The chemical problem at this site is to cover a surface where hydrophobic and charged side chains lie close together, across helices, strands and loops, without leaving buried polar groups short of partners. The target is a STAS/SEC14 domain-containing protein from Candidatus Lambdaproteobacteria bacterium RIFOXYD2_FULL_50_16, and the binder is a helical minibinder of 82 residues. All structures and outcomes here are computed predictions for the interface, not measurements.

Target sequence: MYKLEVHKHEKLVVAEYASSVTMAEVIEVTQKMITHPDYNPSLDGVSDYRNGNILFSVQEITAFADEASKNKIAAGRWCMLVSRPQETALLAIFKEHVKAQHPIELFCTLKAASEYLGKDLSKYLPLD

Starting binder: QKKKKKKQYSEDEALKIIRELYREFKFWRKSKDESAKGRRKFYDYLEEVFEFLFILLLGDDGGDDDEDEVEERRKRVRKILQ

In silico complex, binder last:
Amino acid sequence: MYKLEVHKHEKLVVAEYASSVTMAEVIEVTQKMITHPDYNPSLDGVSDYRNGNILFSVQEITAFADEASKNKIAAGRWCMLVSRPQETALLAIFKEHVKAQHPIELFCTLKAASEYLGKDLSKYLPLD
Amino acid sequence: QKKKKKKQYSEDEALKIIRELYREFKFWRKSKDESAKGRRKFYDYLEEVFEFLFILLLGDDGGDDDEDEVEERRKRVRKILQ
């Protein structure tokens, strides 16, 4: 389950995941983002997995990362919000896999992610 | 019969990734409790993250690991966190 918002004025993409999170959902979110009329690659972004149980494998996320990097879908400042060790480990592997093309940061708190982006994420995402 | 051809990283590559991530993770602000207890909770979290990293990068996560394999992974993680 997910919610995707593209905030043109704030120059921010917000992807919030909840419950079980499949690779098909991440692909769908990405496709909806790149086709969104207010999207362009310069926007900053946050993917919030704090309430998501990740069901995809290392192999699935790295294959996705290769396709996303090949198509250069994002160039802004991106971070991922995490709360549990297993999801954190999996997304850290993703971060390392794409770091040469698109540096991504991981944060455990909404405050830290907001400081990184220089944007108040509490307007869009639930508090910790 | 399922295929177990999921090794994407050598042990040296995986350890390098884990060390780089450890250096970054110490800047995380998981808790506002800056007491010794709050810092220990955060390091317990990281220890668990790194145990999962070893499984995902090096191990078969089929769930058949015995007590000796689990303890060996924990020893590796503790050395990295030193």
């Amino acid at each position: 389950m997910y919610k995707l918002e593209v905030h043109k004025h704030e120059k921010l993409v917000v992807a919030e995941y909840a419950s079980s999170v499949t690779m098909a959902e991440v692909i769908e979110v990405t496709q909806k983002m790149i086709t969104h009329p207010d999207y362009n690659p310069s926007l900053d972004g946050v993917s919030d997995y704090r309430n998501g149980n990740i069901l995809f494998s290392v192999q699935e996320i790295t294959a996705f990362a290769d396709e996303a990097s090949k198509n250069k879908i994002a160039a802004g400042r991106w971070c991922m919000l995490v709360s549990r060790p297993q999801e954190t480990a999996l997304l850290a592997i993703f971060k390392e896999h794409v770091k040469a093309q698109h540096p991504i940061e991981l944060f455990c708190t909404l405050k830290a992610a907001s400081e990184y982006l220089g944007k108040d994420l509490s307007k869009y995402l639930p508090l910790d | 019969q399922k295929k177990k051809k999921k090794k994407q990283y050598s042990e040296d590559e995986a350890l390098k990734i884990i060390r780089e991530l450890y250096r970054e993770f110490k800047f995380w602000r998981k808790s506002k409790d800056e007491s010794a207890k709050g810092r220990r909770k955060f390091y317990d979290y990281l220890e668990e993250v790194f145990e999962f990293l070893f499984i995902l990068l090096l191990g078969d996560d089929g769930g058949d690991d015995d007590e000796d394999e689990v303890e060996e992974r924990r020893k590796r993680v503790r050395k990295i966190l030193q």

Each variant is compared with the reference, the best design so far. Changes are always in the binder.

The first change is Q to E at position 8, in helix 1, where the amide hydrogen-bonds to target T62. No net effect on binding is predicted. The glutamate finds no lasting partner, so that bond seems dispensable.

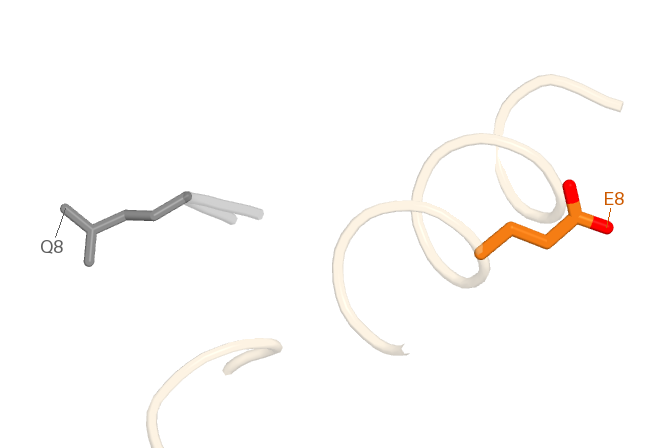
Q to E at position 8, with no target residue near enough to draw; close-ups show old side chains in gray, new ones in orange and target residues in blue. These views use one predicted model apiece and draw its polar contacts as dashes; some don't hold up in repeat predictions, and the text doesn't count them.

Three changes come together: E to R at position 20, E to H at 24 and E to M at 48. Binder E20 grazes target E96, E24 pairs with target K95 while lying near E96, and E48 rests on target P85. The variant is predicted to bind neither more nor less strongly. The arginine pairs with target E96 but approaches K99, the histidine hydrogen-bonds to E105, and the methionine stays on P85. Gains and losses may cancel.

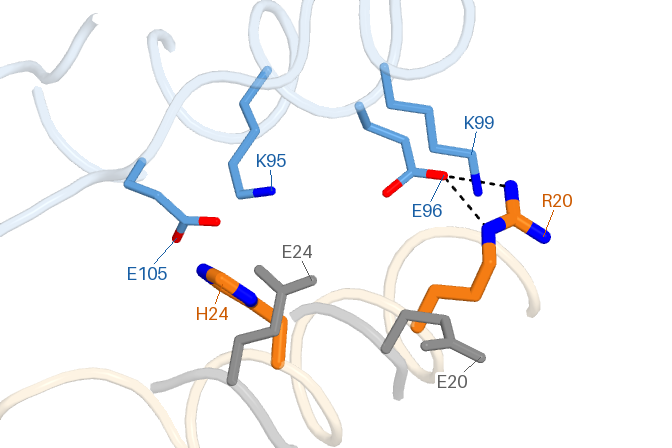
E to H at position 24 and E to R at 20, with target K95, E96, K99 and E105.

K to R at position 30 alters a side chain that only brushes target C108 and T109. Predicted affinity is unchanged. The arginine keeps the charge and stays equally peripheral, beside target T109 and A112.

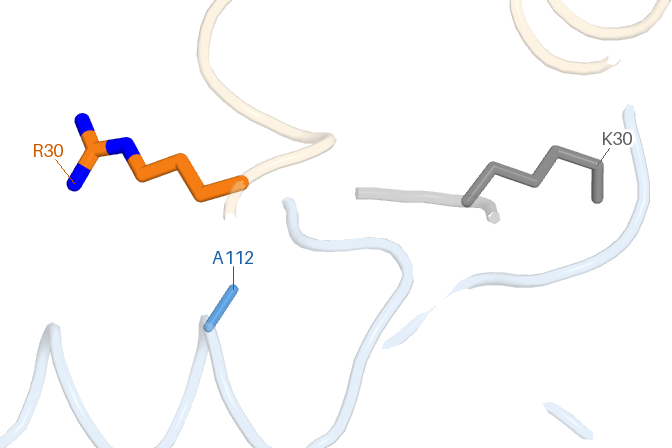
K to R at position 30, with target A112.

E to N at position 24 replaces the acid lying between target K95 and E96. The modelled interaction is reinforced, and this variant becomes the reference. The pose shifts, and the asparagine hydrogen-bonds to target E105 and the L106 backbone while packing against F107. Binder E20 takes over the salt bridge to target K95. A short amide, able to donate and accept hydrogen bonds, probably suits this strand better than a carboxylate.

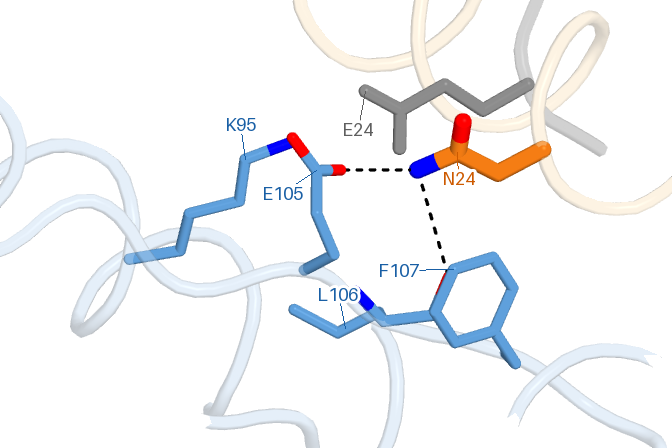
E to N at position 24, with target K95, E105, L106 and F107.

Y to L at position 45, in helix 2, replaces a ring that lies against target S83, R84, P85 and T88 and hydrogen-bonds to T88 and the R84 backbone. A large impairment of binding is predicted. Leucine retains only target P85, apparently lacking both the reach and the hydroxyl this spot needs.

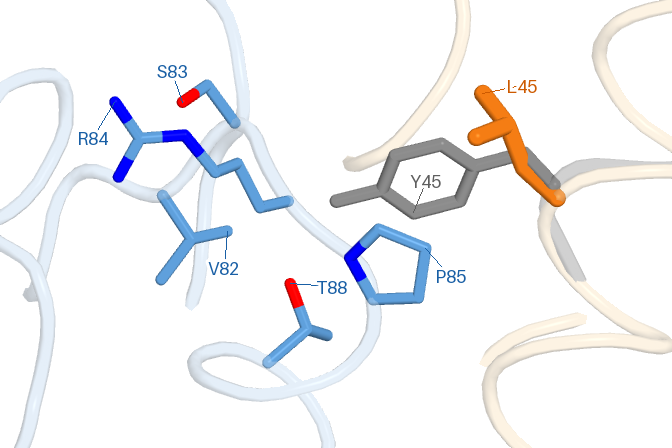
Y to L at position 45, with target V82, S83, R84, P85 and T88.

F to Y at position 27 adds a hydroxyl to a ring resting on target A112. This variant is the stronger predicted binder and becomes the reference. The tyrosine also reaches target K111 and hydrogen-bonds to E115, suggesting that this charged rim rewards a polar tip.

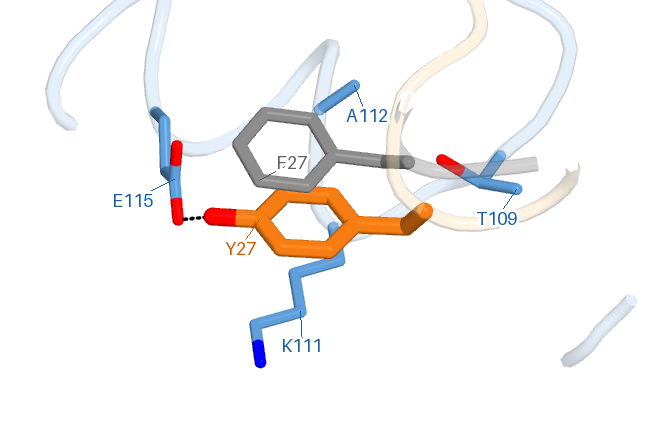
F to Y at position 27, with target T109, K111, A112 and E115.

Next are Y to S at position 27, W to Q at 28 and V to N at 49. Binder Y27 holds the contacts just described, W28 lies on target C108, and V49 covers target P85, T88 and A89. Predicted affinity is sharply reduced, and no reliable pose emerges. Putting an amide on a largely nonpolar patch may be costly, but the changes cannot be separated.

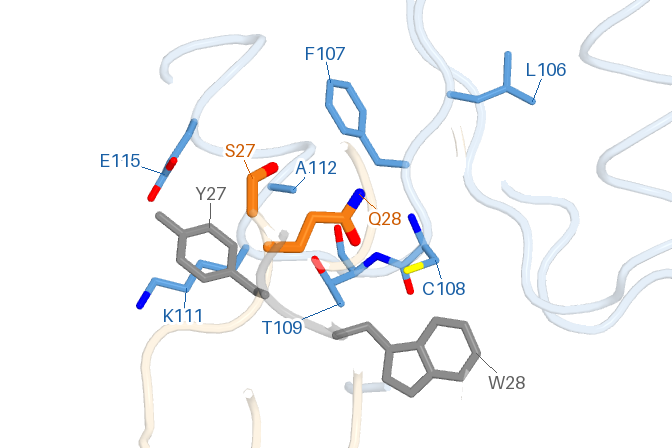
W to Q at position 28 and Y to S at 27, overlaid on the earlier pose near target C108, K111, A112 and E115.

Another variant combines N to H at position 24, F to Y at 52 and L to I at 56. Binder N24 grips the target strand, F52 lies on target P85 and Q86, and L56 on target V58 and I93. The computed interaction is severely undermined. Positions 52 and 56 keep their partners, but the histidine holds only target E105, and binder F25 loses target V82 and F107. A loosened hold on the strand is one plausible cause.

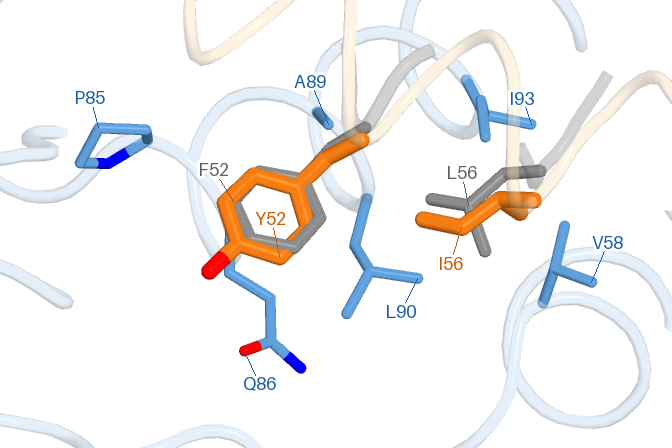
L to I at position 56 and F to Y at 52, with target V58, P85, Q86 and I93.

E to A at position 48, F to S at 52 and L to V at 56 shorten helix 2 side chains touching target P85, Q86, V58 and I93. A large loss of binding is predicted. The alanine and valine keep their partners, but the serine scarcely reaches the target, and binder N24 and Y45 lose their bonds to its backbone. Together, the smaller residues probably underfill the interface.

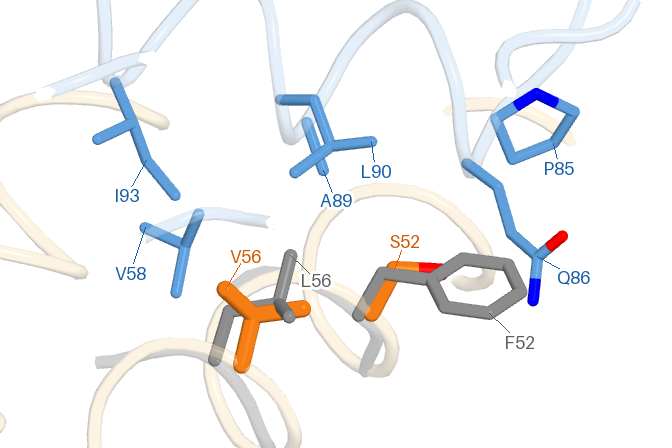
L to V at position 56 and F to S at 52, with target V58, P85, Q86 and I93.

W to G at position 28 removes the indole lying on target C108. The variant is predicted to bind about as well as the reference. Glycine makes little contact, while binder F25 gains target L106, so the indole appears to contribute little that cannot be replaced.

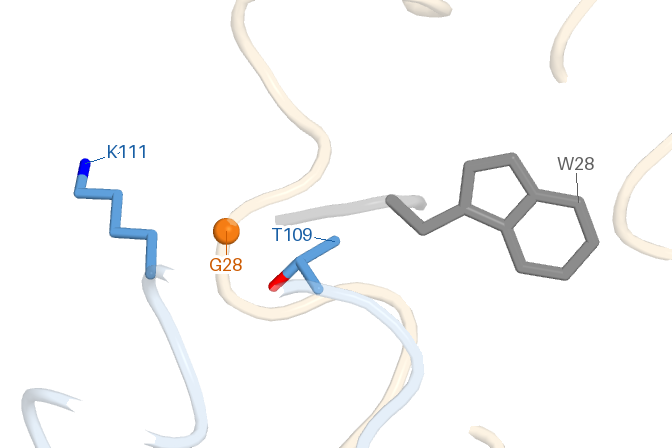
W to G at position 28, with target T109 and K111.

The next changes are Y to E at position 27, R to L at 29 and V to I at 49. Binder Y27 touches target K111, A112 and E115, R29 has no stable partner, and V49 covers target P85, T88 and A89. Predicted affinity improves, and all three are carried forward. The glutamate forms a salt bridge with target K111 and a hydrogen bond with T109, the isoleucine brings more bulk to the valine's patch, and the leucine stays out of contact. Charge pairing and fuller packing could both contribute.

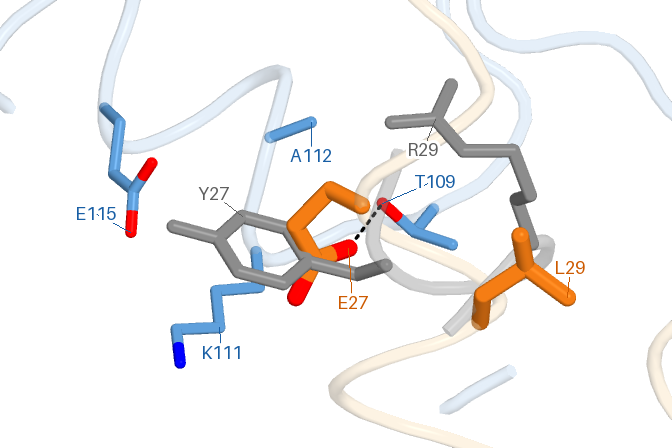
Y to E at position 27 and R to L at 29, with target T109, K111, A112 and E115.

V to I at position 70 alters a helix 3 residue with no persistent target contact. The modelled interaction is greatly weakened. The isoleucine makes no such contact either, and although binder Y45 loses its bond to the backbone of target S83, the contacts do not explain so large a drop.

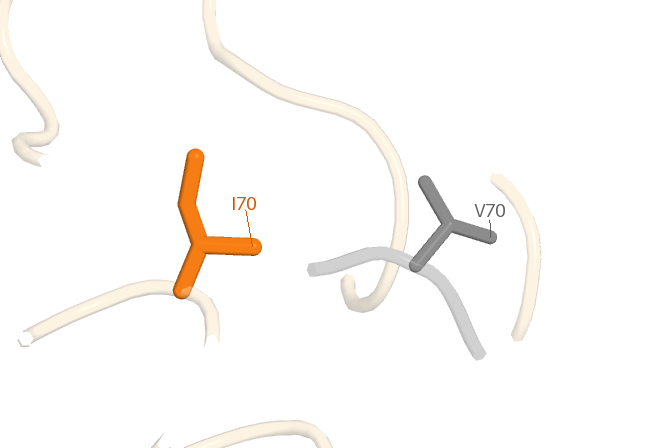
V to I at position 70, with no target residue near enough to draw.

E to D at position 48, E to T at 69 and V to I at 70 are combined; of the old residues, only E48 touches the target, at P85. Binding is predicted to suffer heavily, and the complex has no dependable pose. The change at 70 is the natural suspect, given its effect alone.

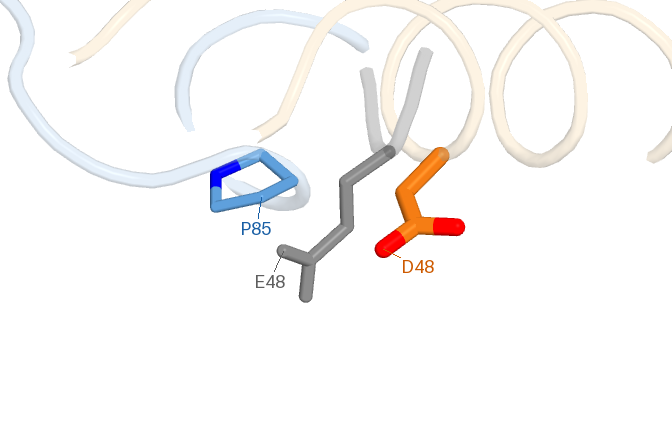
E to D at position 48, with target P85.

Helix 1 receives E to K at position 20, N to F at 24 and F to M at 25. Binder E20 pairs with target K95, N24 bonds to the strand, and F25 nestles among target V82, T88, L106, F107 and C108. This is a far weaker predicted binder, with no trustworthy placement. Giving up a salt bridge, the amide and a well-packed ring at once probably leaves the helix poorly anchored.

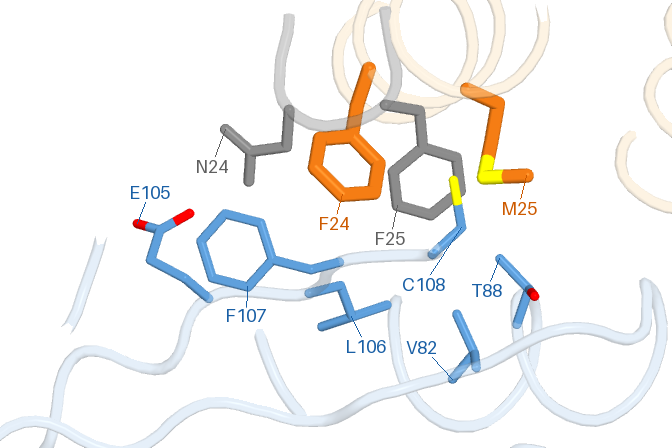
N to F at position 24 and F to M at 25, with target V82, T88, E105, L106, F107 and C108.

E to K at position 20 is now joined by F to R at 25 and E to S at 27, replacing the partners of target K95, the pocket around L106, and K111. Predicted affinity falls steeply. In a shifted pose, the lysine pairs with target E96, but the arginine has no stable contact, the serine has little, and binder N24 loses its strand bonds. A charged side chain is likely a poor substitute in that largely hydrophobic pocket.

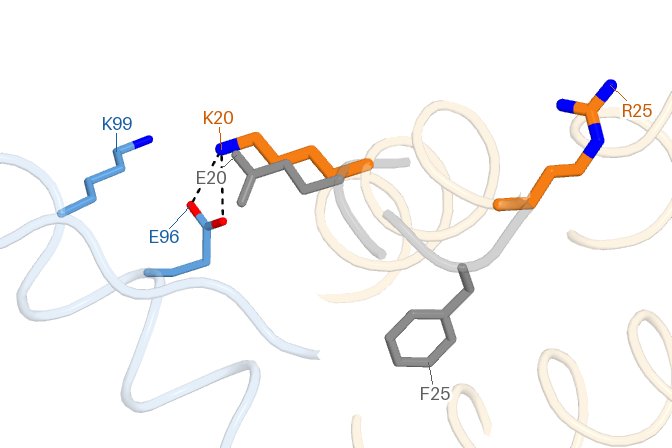
F to R at position 25 and E to K at 20, with target E96 and K99.

N to W at position 24 replaces the amide bonded to target E105 and the L106 backbone. The computed interaction is badly undermined. The pose moves, the indole lies on target K95 and L106 without those bonds, and binder E20 loses its salt bridge. Bulk seems unable to stand in for well-placed hydrogen bonds here.

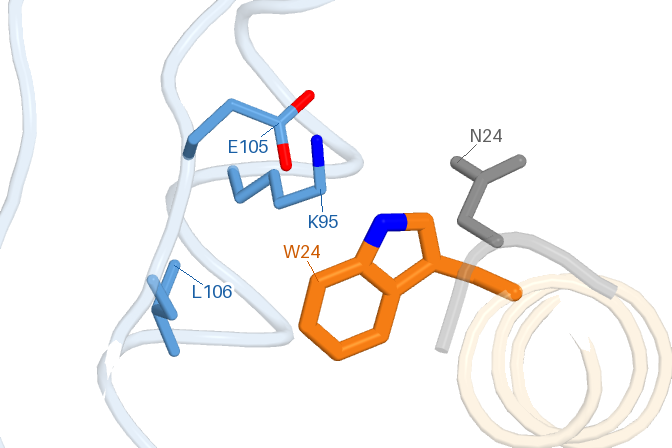
N to W at position 24, with target K95, E105 and L106.

W to G at position 28 is combined with E to D at 48 and D to P at 64. Binder W28 touches target C108 and T109, E48 touches target P85, and D64 sits in a loop without a target partner. No net effect on binding is predicted. The aspartate keeps target P85, the proline stays out of contact, and binder E27 loses its salt bridge. The indole again looks optional.

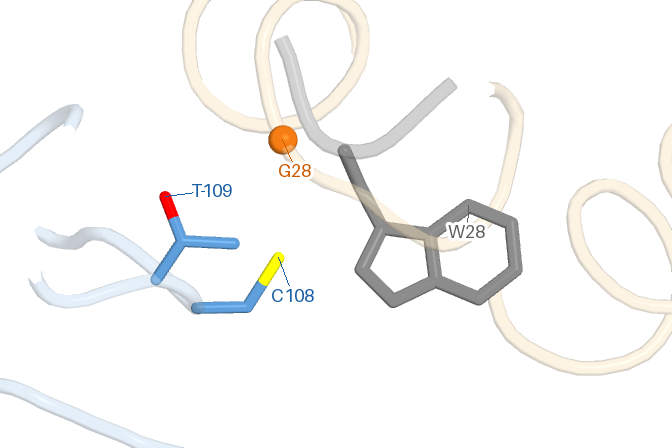
W to G at position 28, with target C108 and T109.

K to R at position 16 comes with E to D at 48 and R to K at 76. Binder K16 sits near the like-charged target K99, E48 rests on target P85, and R76 has no lasting target contact. The variant is the stronger predicted binder and becomes the reference. The arginine remains near target K99 but adds a salt bridge to E96, while the other two positions keep their roles. That bridge is a plausible source of the gain, though it is not isolated.

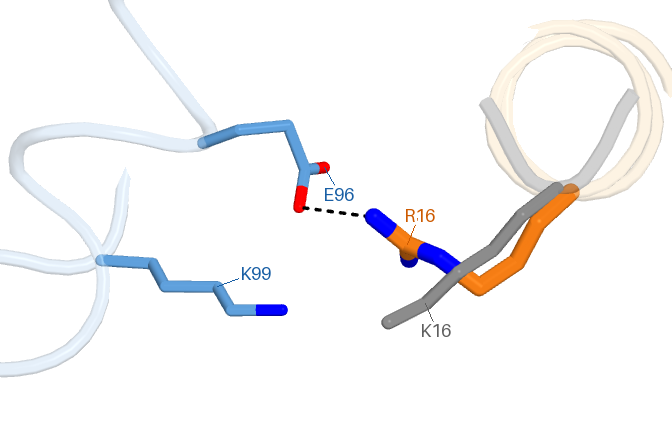
K to R at position 16, with target E96 and K99.

This reference is the best design overall, with a confidently modelled interface and much better predicted binding than the start. It carries binder R16, N24, E27, L29, D48, I49 and K76.

Final binder: QKKKKKKQYSEDEALRIIRELYRNFKEWLKSKDESAKGRRKFYDYLEDIFEFLFILLLGDDGGDDDEDEVEERRKKVRKILQ

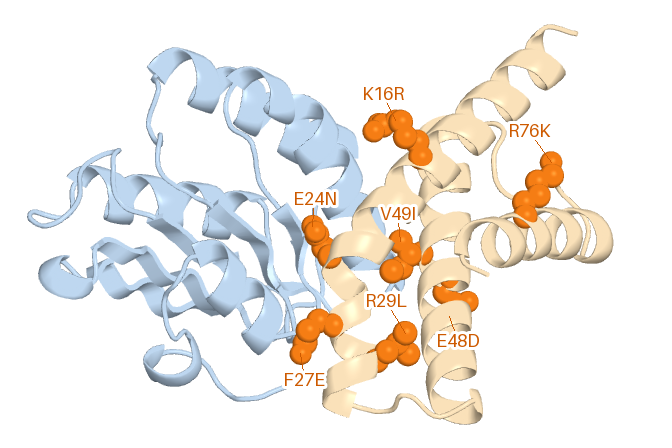
The final complex, with the target in pale blue, the binder in pale orange and side chains that differ from the start as orange spheres.

The predictions favor a hydrophobic center held by precise polar contacts. The clearest preferences are a small amide at binder position 24, bonded to target E105 and the L106 backbone, and tyrosine at 45, against target S83 and P85. The best design also fills the pocket by target V82 and L106 with F25, and covers target V58, P85, A89 and I93 with I49, F52, L53, L56 and L57, although these are changed only in groups or not at all. At the rim, it pairs binder R16, E20 and E27 with target E96, K95 and K111, respectively.

Binder positions 8, 28, 30 and 48 tolerate the substitutions seen in neutral variants. The predictions argue against a bulky ring at 24, leucine at 45, and combinations that shrink the central hydrophobic side chains or make them polar. They also disfavor isoleucine at 70, even though that position makes no steady contact with the target.